Changing a nanobody against a Kazal-like domain

The target is a Kazal-like domain-containing protein from a Marinimicrobia bacterium.

Target sequence, possibly one domain of the protein: MKRLCLISILLFVFACDDEDKKNCIDESKISDEQCIEIYDPVCGCDEKTYSNYCFAEKAGVTEWTKGKCN

Starting nanobody, numbered sequentially along the chain: QVQLQESGGGLVQPGGSLRLSCTASESRFYIAAMGWYRQISGKERELVARIITYGGETDYSDSVKGRFTITRDNTKNTVYLQMNSLKRGDTAVYYCNAEVSRGGYLVDIWGQGTQVTVSS

The two are predicted to dock like this:
């Protein structure tokens, strides 16, 4: 996993923290809700494919895009 | 762990037909989708056909629509790909795929691949 920005790249960036998966997951949103198994995959900001948005939300994922991760 | 048993494939003349089958081993995990991908020599693996467990919808690549049909035998956890009107461009290794839901994550499980060759 990449945690640090390269200094040479930072001529355009004043903050150097690599975006990591901790900012993706909001632990207060993790739940035990049951999700219907509708097939509508999403790629979470944590780089994991979820069966649908309900499973992503239930895992605490805060952002996702439609479709499977690559 | 889900395991996939593939069968079918082989050599066929253009215009011919083949039927592939793939059986998923019994599993405590929900299999959300099954289907086939293919890898044409020199290209990336591409979707051929997929059948969705919930609702039974099918999805085909444009290159095979009207020629290939995917079906599922719910009693055997088996999917079939009927491949009609085969063209030389269909020559590829065909991989069975199962998309398995583990705690809501989809994990791809792959078969070993089956060679299909369309040549006279």

All structures and outcomes here are computed, with each effect judged by comparing predicted interfaces, and none is measured.

Trial 1. E57R+V107E. The predicted binding verdict is an improvement, so both changes enter the baseline, the best design so far. In the binder's CDR2, Glu57 has no steady contact with the target, while Arg57 just grazes the target's Tyr39. Position 107, in CDR3, makes no lasting contact as either valine or glutamate. A positive charge at 57 may suit a target rich in acidic residues, but the contacts explain little, and neither change can take the credit alone.

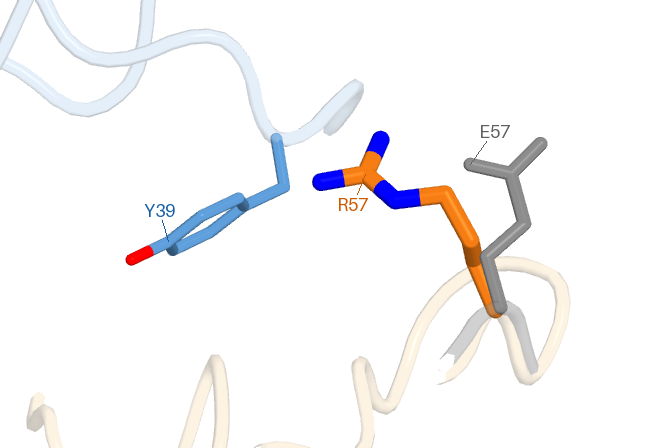
E57R beside the target's Tyr39, with the old side chain in gray, the new one in orange and target residues in blue. Each close-up shows one of several predicted models, with close polar atoms joined by dashes; the text goes by what most predictions agree on, which may be fewer bonds.

Trial 2. I52Y+G104S. Set against the baseline, this variant is predicted to be a far weaker binder. In the baseline, Ile52 of CDR2 packs against the target's Tyr39, and Gly104 of CDR3 hydrogen-bonds through its backbone to the target's Ser51, including a backbone-to-backbone bond. The variant cannot be placed on the target with confidence, so there are no new contacts to read. Both changes add bulk at contact points, and either could be responsible.

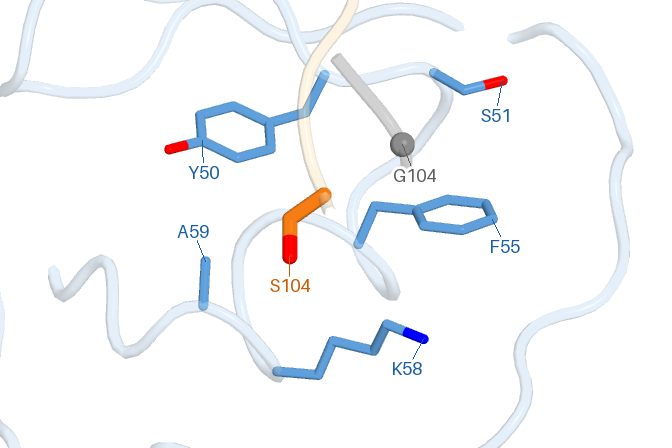
G104S with the target's Tyr50, Ser51, Phe55, Lys58 and Ala59.

Trial 3. R28I. According to the prediction, this variant binds about as well as the baseline, which stays in place. Position 28 lies in CDR1, and neither arginine nor isoleucine holds a contact with the target. Elsewhere, the binder's Tyr37 gains a hydrogen bond to the target's Lys68, without evident benefit. Trading a charge for a hydrophobic group seems to matter little at this distance from the interface.

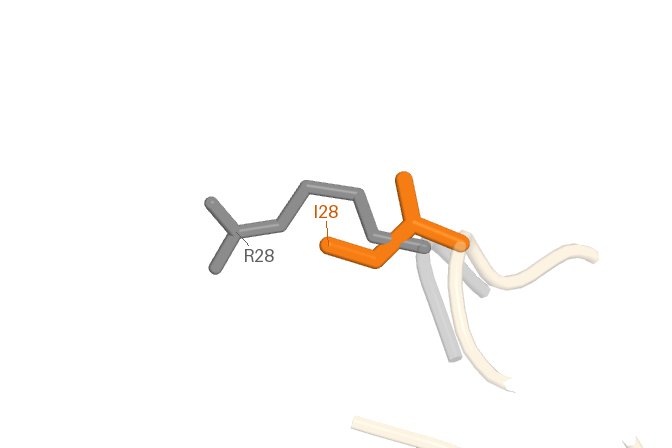
R28I, with no target residue near enough to be drawn.

Trial 4. A33V. Predicted binding improves, and Val33 is carried forward. Both alanine and valine at this CDR1 position rest against the target's Tyr39. Valine brings two more methyl groups, which plausibly fill the space beside the aromatic ring more snugly. The binder's Leu106 also shifts its packing, gaining the target's Tyr39 and giving up Pro41, so the benefit may come from a closer fit all around that tyrosine.

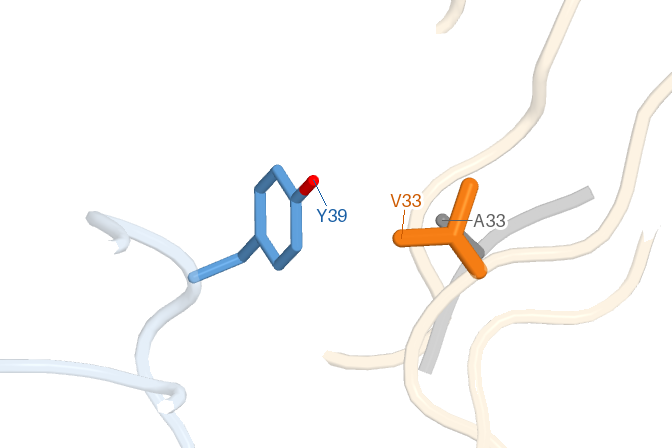
A33V next to the target's Tyr39.

Trial 5. R50S. The model makes this variant a far weaker binder than the baseline. Arg50, in the binder's CDR2, only brushes the target's Tyr39, and serine has no steady contact at all. So faint a touch does not account for so large a loss. The arginine may support neighbouring binder side chains or contribute a useful positive charge, though the contacts show neither role.

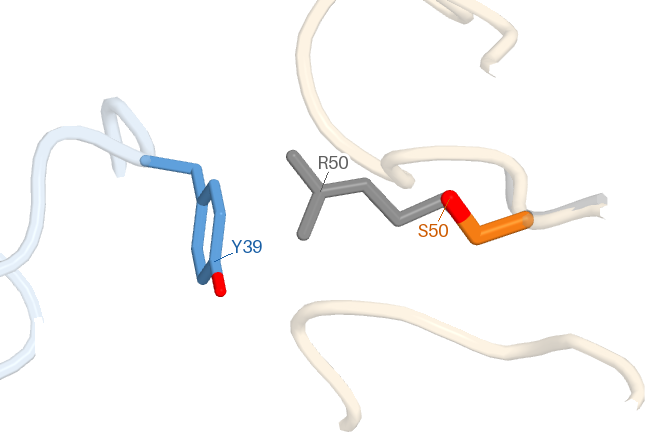
R50S near the target's Tyr39.

Trial 6. Y54D. The prediction has this variant binding much like the baseline, and the change is not kept. Tyr54 of CDR2 lies against the target's loop residues Ile36, Glu37 and Ile38, whereas the short aspartate only skims Glu37, Ile38 and Tyr39. Meanwhile the binder's Ser101 gains a hydrogen bond to Glu37. Either that bond offsets the lost packing, or the ring contributes less than its broad footprint suggests.

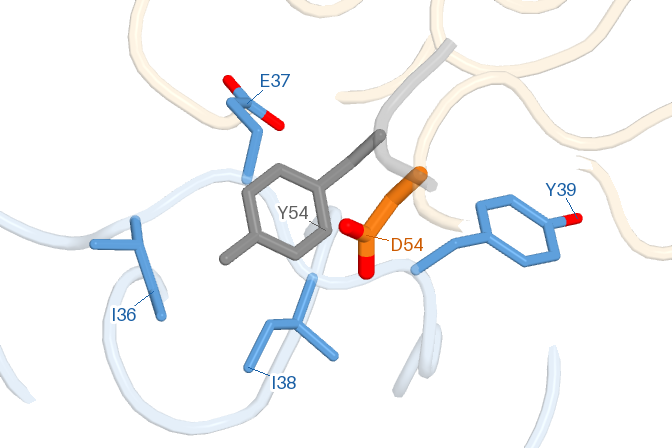
Y54D alongside the target's Ile36, Glu37, Ile38 and Tyr39.

Trial 7. I52F. The computed verdict is far worse binding. Phenylalanine still packs against the target's Tyr39, as isoleucine does, so no missing contact explains the drop. Shape is a likelier cause, since a broad, rigid ring may not sit comfortably where a compact, branched side chain does. That reading also fits trial 2, which includes tyrosine here, and it suggests that two aromatic rings are not automatically good partners.

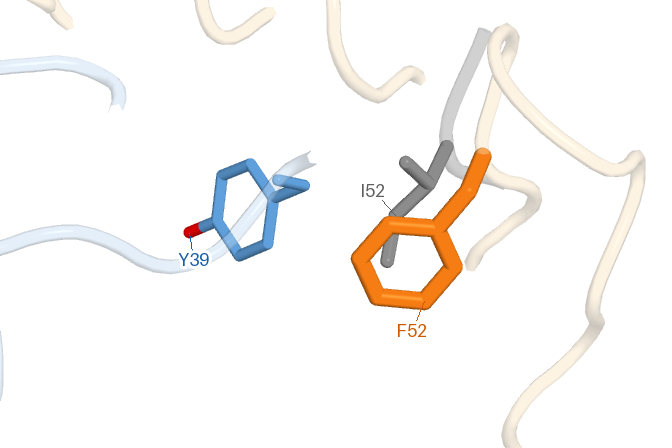
I52F against the target's Tyr39.

Trial 8. L106I. Compared with the baseline, this variant is a weaker binder in the prediction. Leu106 of CDR3 packs against the target's Tyr39, Thr49, Tyr50 and Ser51, and its backbone hydrogen-bonds to that of Thr49, in a strand of the target. Isoleucine keeps the backbone bond and the packing on Thr49 and Ser51, but loses both tyrosines. The side chains are isomers, so leucine's advantage probably comes from branching farther from the backbone, where it can reach the rings.

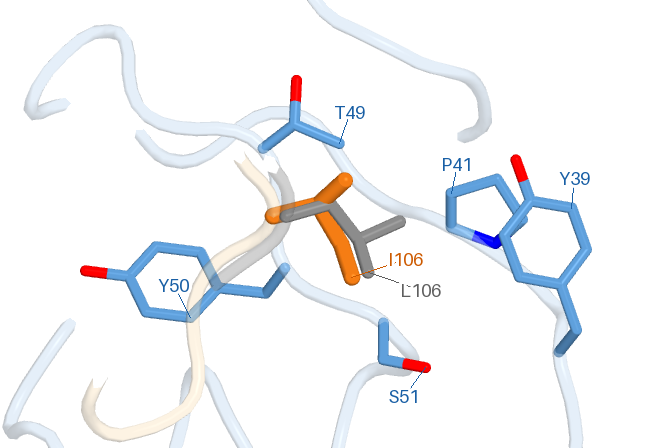
L106I among the target's Tyr39, Pro41, Thr49, Tyr50 and Ser51.

Trial 9. Y105F. This variant is predicted to bind about the same as the baseline, so Tyr105 stays. The tyrosine, in CDR3, packs against the target's Tyr50, and phenylalanine touches both Tyr50 and Lys48. The change removes only a hydroxyl group, which apparently does little here, and the added contact with Lys48 brings no clear gain.

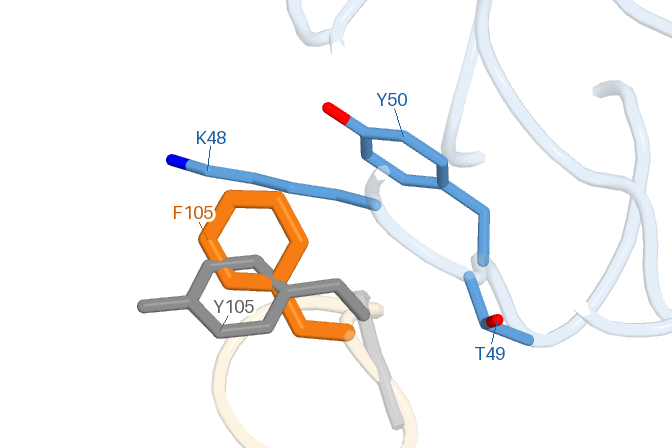
Y105F by the target's Lys48, Thr49 and Tyr50.

Trial 10. A32Y+I52N. Modelled binding worsens. Ala32 of CDR1 only grazes the target's Tyr39, while Tyr32 hydrogen-bonds to Glu37 and Ser51 and packs against them, Ile38 and Tyr39. Asn52, however, loses the hold that isoleucine has on Tyr39. The rest of the binder adjusts too: Ser101 bonds to the target's Glu37, Leu106 trades Tyr50 for Pro41 and Lys68, and Tyr54 comes away from Glu37 and Ile38. The new contacts may not repay the packing they replace, but the pair leaves the value of Tyr32 alone unknown.

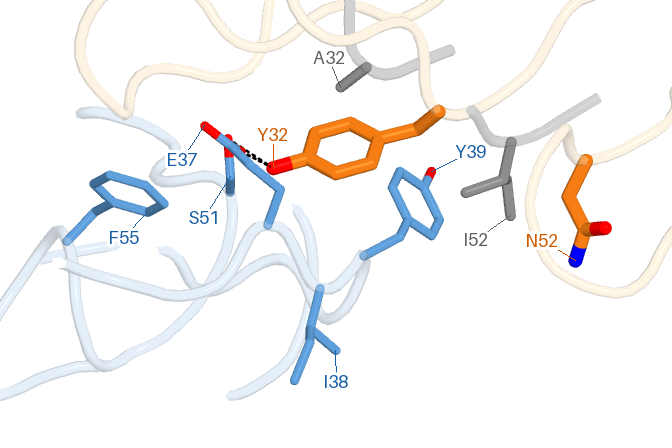
A32Y+I52N with the target's Glu37, Ile38, Tyr39, Ser51 and Phe55.

Trial 11. R50I. Against the baseline, this variant is expected to be a weaker binder. Like serine in trial 5, isoleucine loses the arginine's light touch on the target's Tyr39. This time the salt bridge between the binder's Asp108 and the target's Lys68 disappears as well. A small polar replacement and a larger hydrophobic one both fall short, which points to something particular about arginine, perhaps its length or charge.

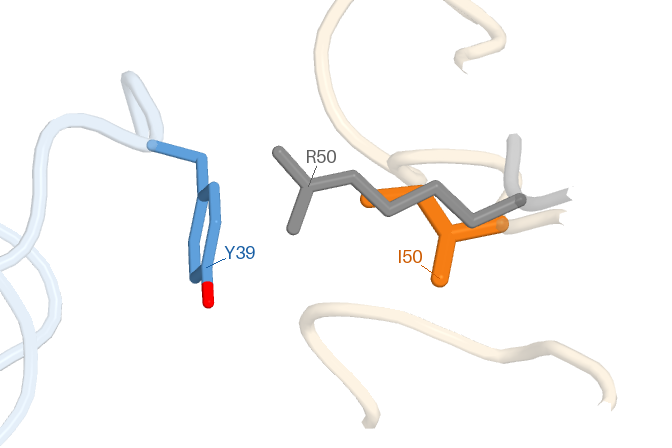
R50I close to the target's Tyr39.

Trial 12. V33A+R57E. The prediction puts this variant's binding below the baseline's. Both changes restore starting residues: Ala33 still packs against the target's Tyr39, and Glu57 no longer reaches it. The binder's Leu106 slips from the target's Tyr39 and Tyr50 onto Pro41, while Ala32 gains packing on Tyr39 and Ser101 a hydrogen bond to Glu37. Leu106 largely reverses its shift from trial 4, consistent with Val33 helping to seat it. The separate cost of losing Arg57 remains unknown.

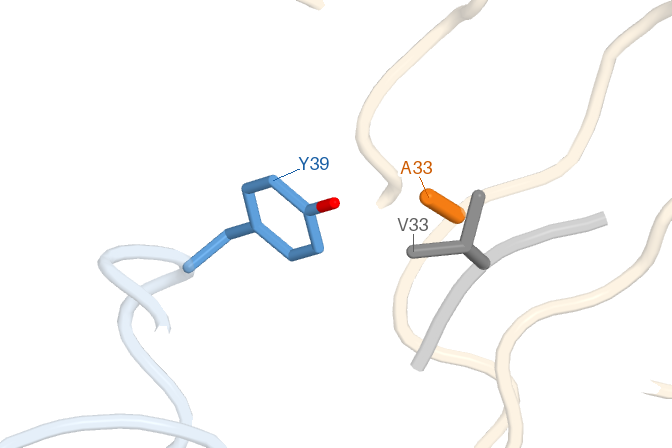
V33A beside the target's Tyr39.

Trial 13. Y30P+Y54W. The predicted verdict is far worse binding. Tyr30 of CDR1 packs against the target's Glu37, a contact proline does not keep. Trp54, despite its size, only brushes Glu37, where Tyr54 covers Ile36, Glu37 and Ile38. The binder thus loses most of its grip on this stretch of loop. Since trial 6 tolerates reduced packing at 54, suspicion falls on losing Tyr30, on proline constraining CDR1, or on tryptophan's bulk, and this trial cannot separate them.

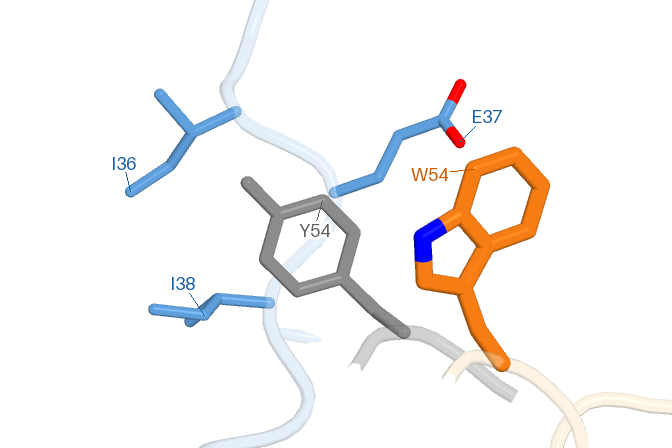
Y54W facing the target's Ile36, Glu37 and Ile38.

Trial 14. Y105I. Set against the baseline, this variant is predicted to be a far stronger binder, and Ile105 is carried forward. Tyrosine packs against the target's Tyr50, and isoleucine against both Tyr50 and Lys48. Phenylalanine reaches those same residues in trial 9 without a gain, so the contacts alone do not explain the result. A compact side chain may fit this surface better than a ring. Isoleucine also branches close to the backbone and favors an extended conformation, which could steady the neighbouring backbone bonds from Gly104 and Leu106.

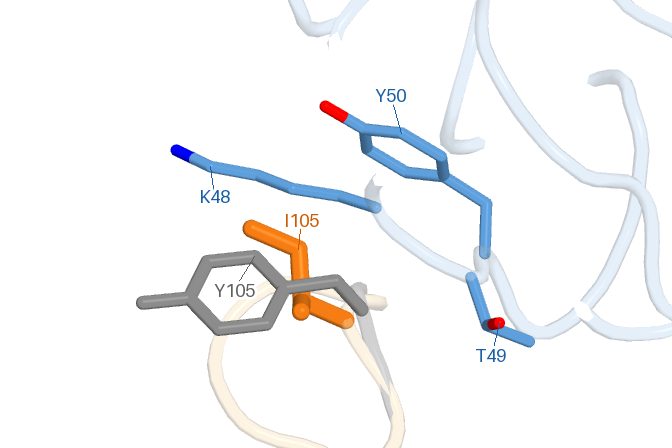
Y105I at the target's Lys48, Thr49 and Tyr50.

Trial 15. S101Q. According to the prediction, this variant binds about as well as the baseline, and it is not adopted. Ser101 of CDR3 only grazes the target's Ser51. The longer glutamine hydrogen-bonds to Glu37 and Ser51 and packs against Phe55, in the target's helix. These additions may merely break even, because polar groups give up bonds to water when they pair, and a flexible side chain pays a price for being held still.

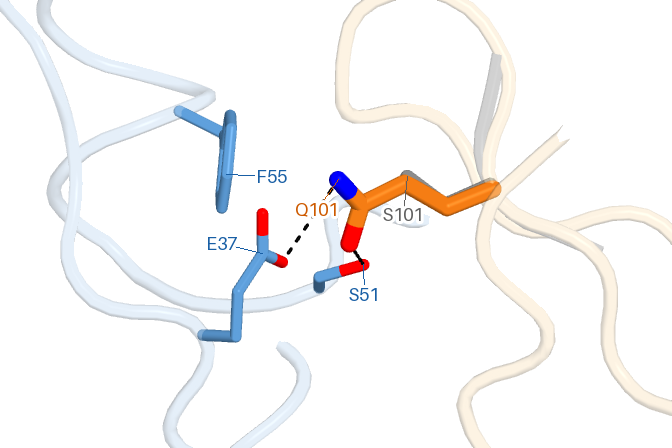
S101Q with the target's Glu37, Ser51 and Phe55.

Trial 16. G104S+I105M. Computed binding is far worse. Met105 touches the target's Lys48 and Tyr50, just as isoleucine does. Ser104 packs against Tyr50 and Phe55 but loses glycine's backbone hydrogen bonds to Ser51. Glycine can adopt backbone angles and enter tight spaces that other residues cannot, which may be what those bonds require. Both trials containing G104S suffer large predicted losses, but each includes a second change, and the flexible methionine could share the blame here.

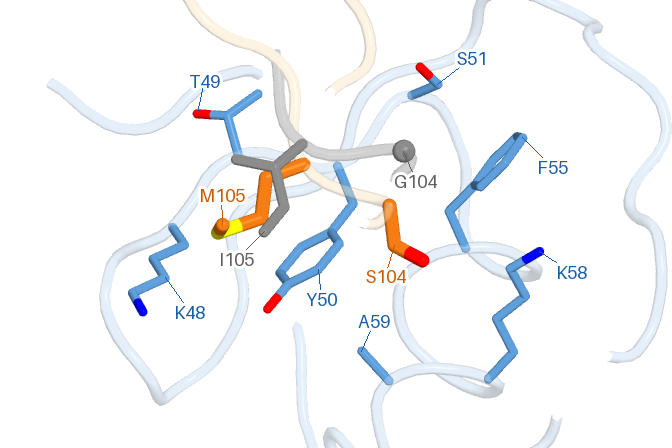
G104S+I105M with the target's Lys48, Thr49, Tyr50, Ser51, Phe55, Lys58 and Ala59.

Trial 17. I52D+D108N. This variant comes out as a weaker predicted binder than the baseline. Asp52 still packs against the target's Tyr39, but puts a charge where isoleucine offers a hydrophobic surface. In CDR3, neutral Asn108 loses the salt bridge that Asp108 makes with the target's Lys68 and holds no other contact. The binder's Arg57 gains a hydrogen bond to the backbone of Tyr39, evidently not enough to compensate. Either change could account for the decline.

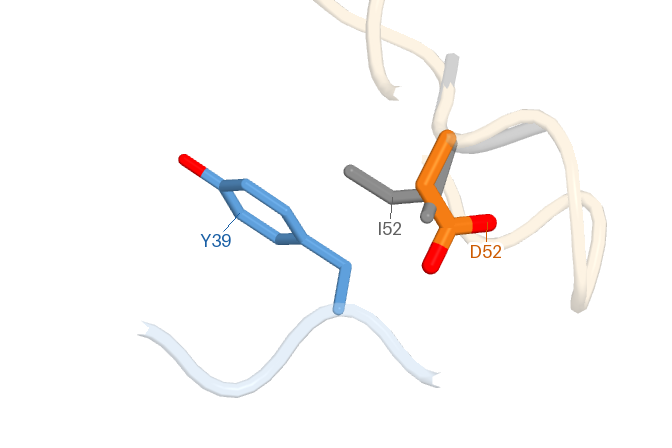
I52D next to the target's Tyr39.

The best design overall is the one from trial 14, carrying A33V+E57R+Y105I+V107E. It is predicted to bind far better than the starting nanobody, and its interface is modelled with confidence.

Final sequence: QVQLQESGGGLVQPGGSLRLSCTASESRFYIAVMGWYRQISGKERELVARIITYGGRTDYSDSVKGRFTITRDNTKNTVYLQMNSLKRGDTAVYYCNAEVSRGGILEDIWGQGTQVTVSS

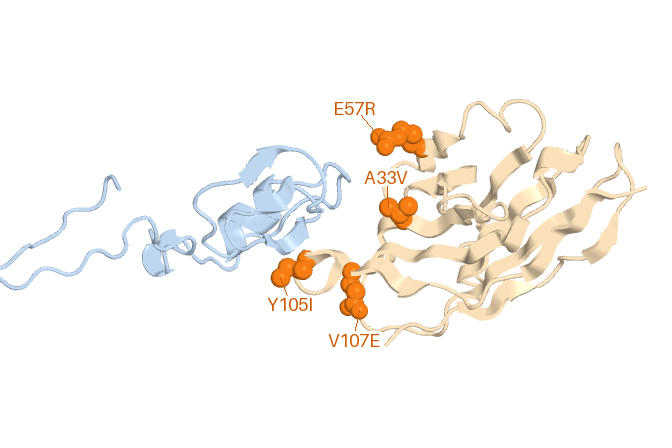
The whole final complex, with the target in pale blue, the binder in pale orange and the side chains that differ from the start as orange spheres.

The predictions favor a binder that surrounds the target's Tyr39 with well-fitted aliphatic side chains: valine at 33, isoleucine at 52 and leucine at 106. The binder's Glu99, never varied, also packs against and hydrogen-bonds to that tyrosine, and it joins Asp108 in forming salt bridges with the target's Lys68.

Along the target's stretch from Lys48 to Ser51, the favored CDR3 sequence is Gly104, Ile105, Leu106. The outer two supply backbone hydrogen bonds to Ser51 and Thr49, and the isoleucine, which gives the largest predicted gain, packs against Lys48 and Tyr50. The binder's Tyr30 and Tyr54 cover the target's loop from Ile36 to Ile38, although aspartate is tolerated at 54. Arg50 is worth keeping despite its faint contact, while Arg57 and Glu107 show a benefit only as a pair.

The predictions argue against phenylalanine at 52, isoleucine at 106, and serine or isoleucine at 50. Tyrosine or polar residues at 52, serine at 104, asparagine at 108, and proline at 30 with tryptophan at 54 also look risky, though they are tested only in combinations. On this target, refining the shape of a side chain already at the interface does more for predicted binding than reaching for extra hydrogen bonds.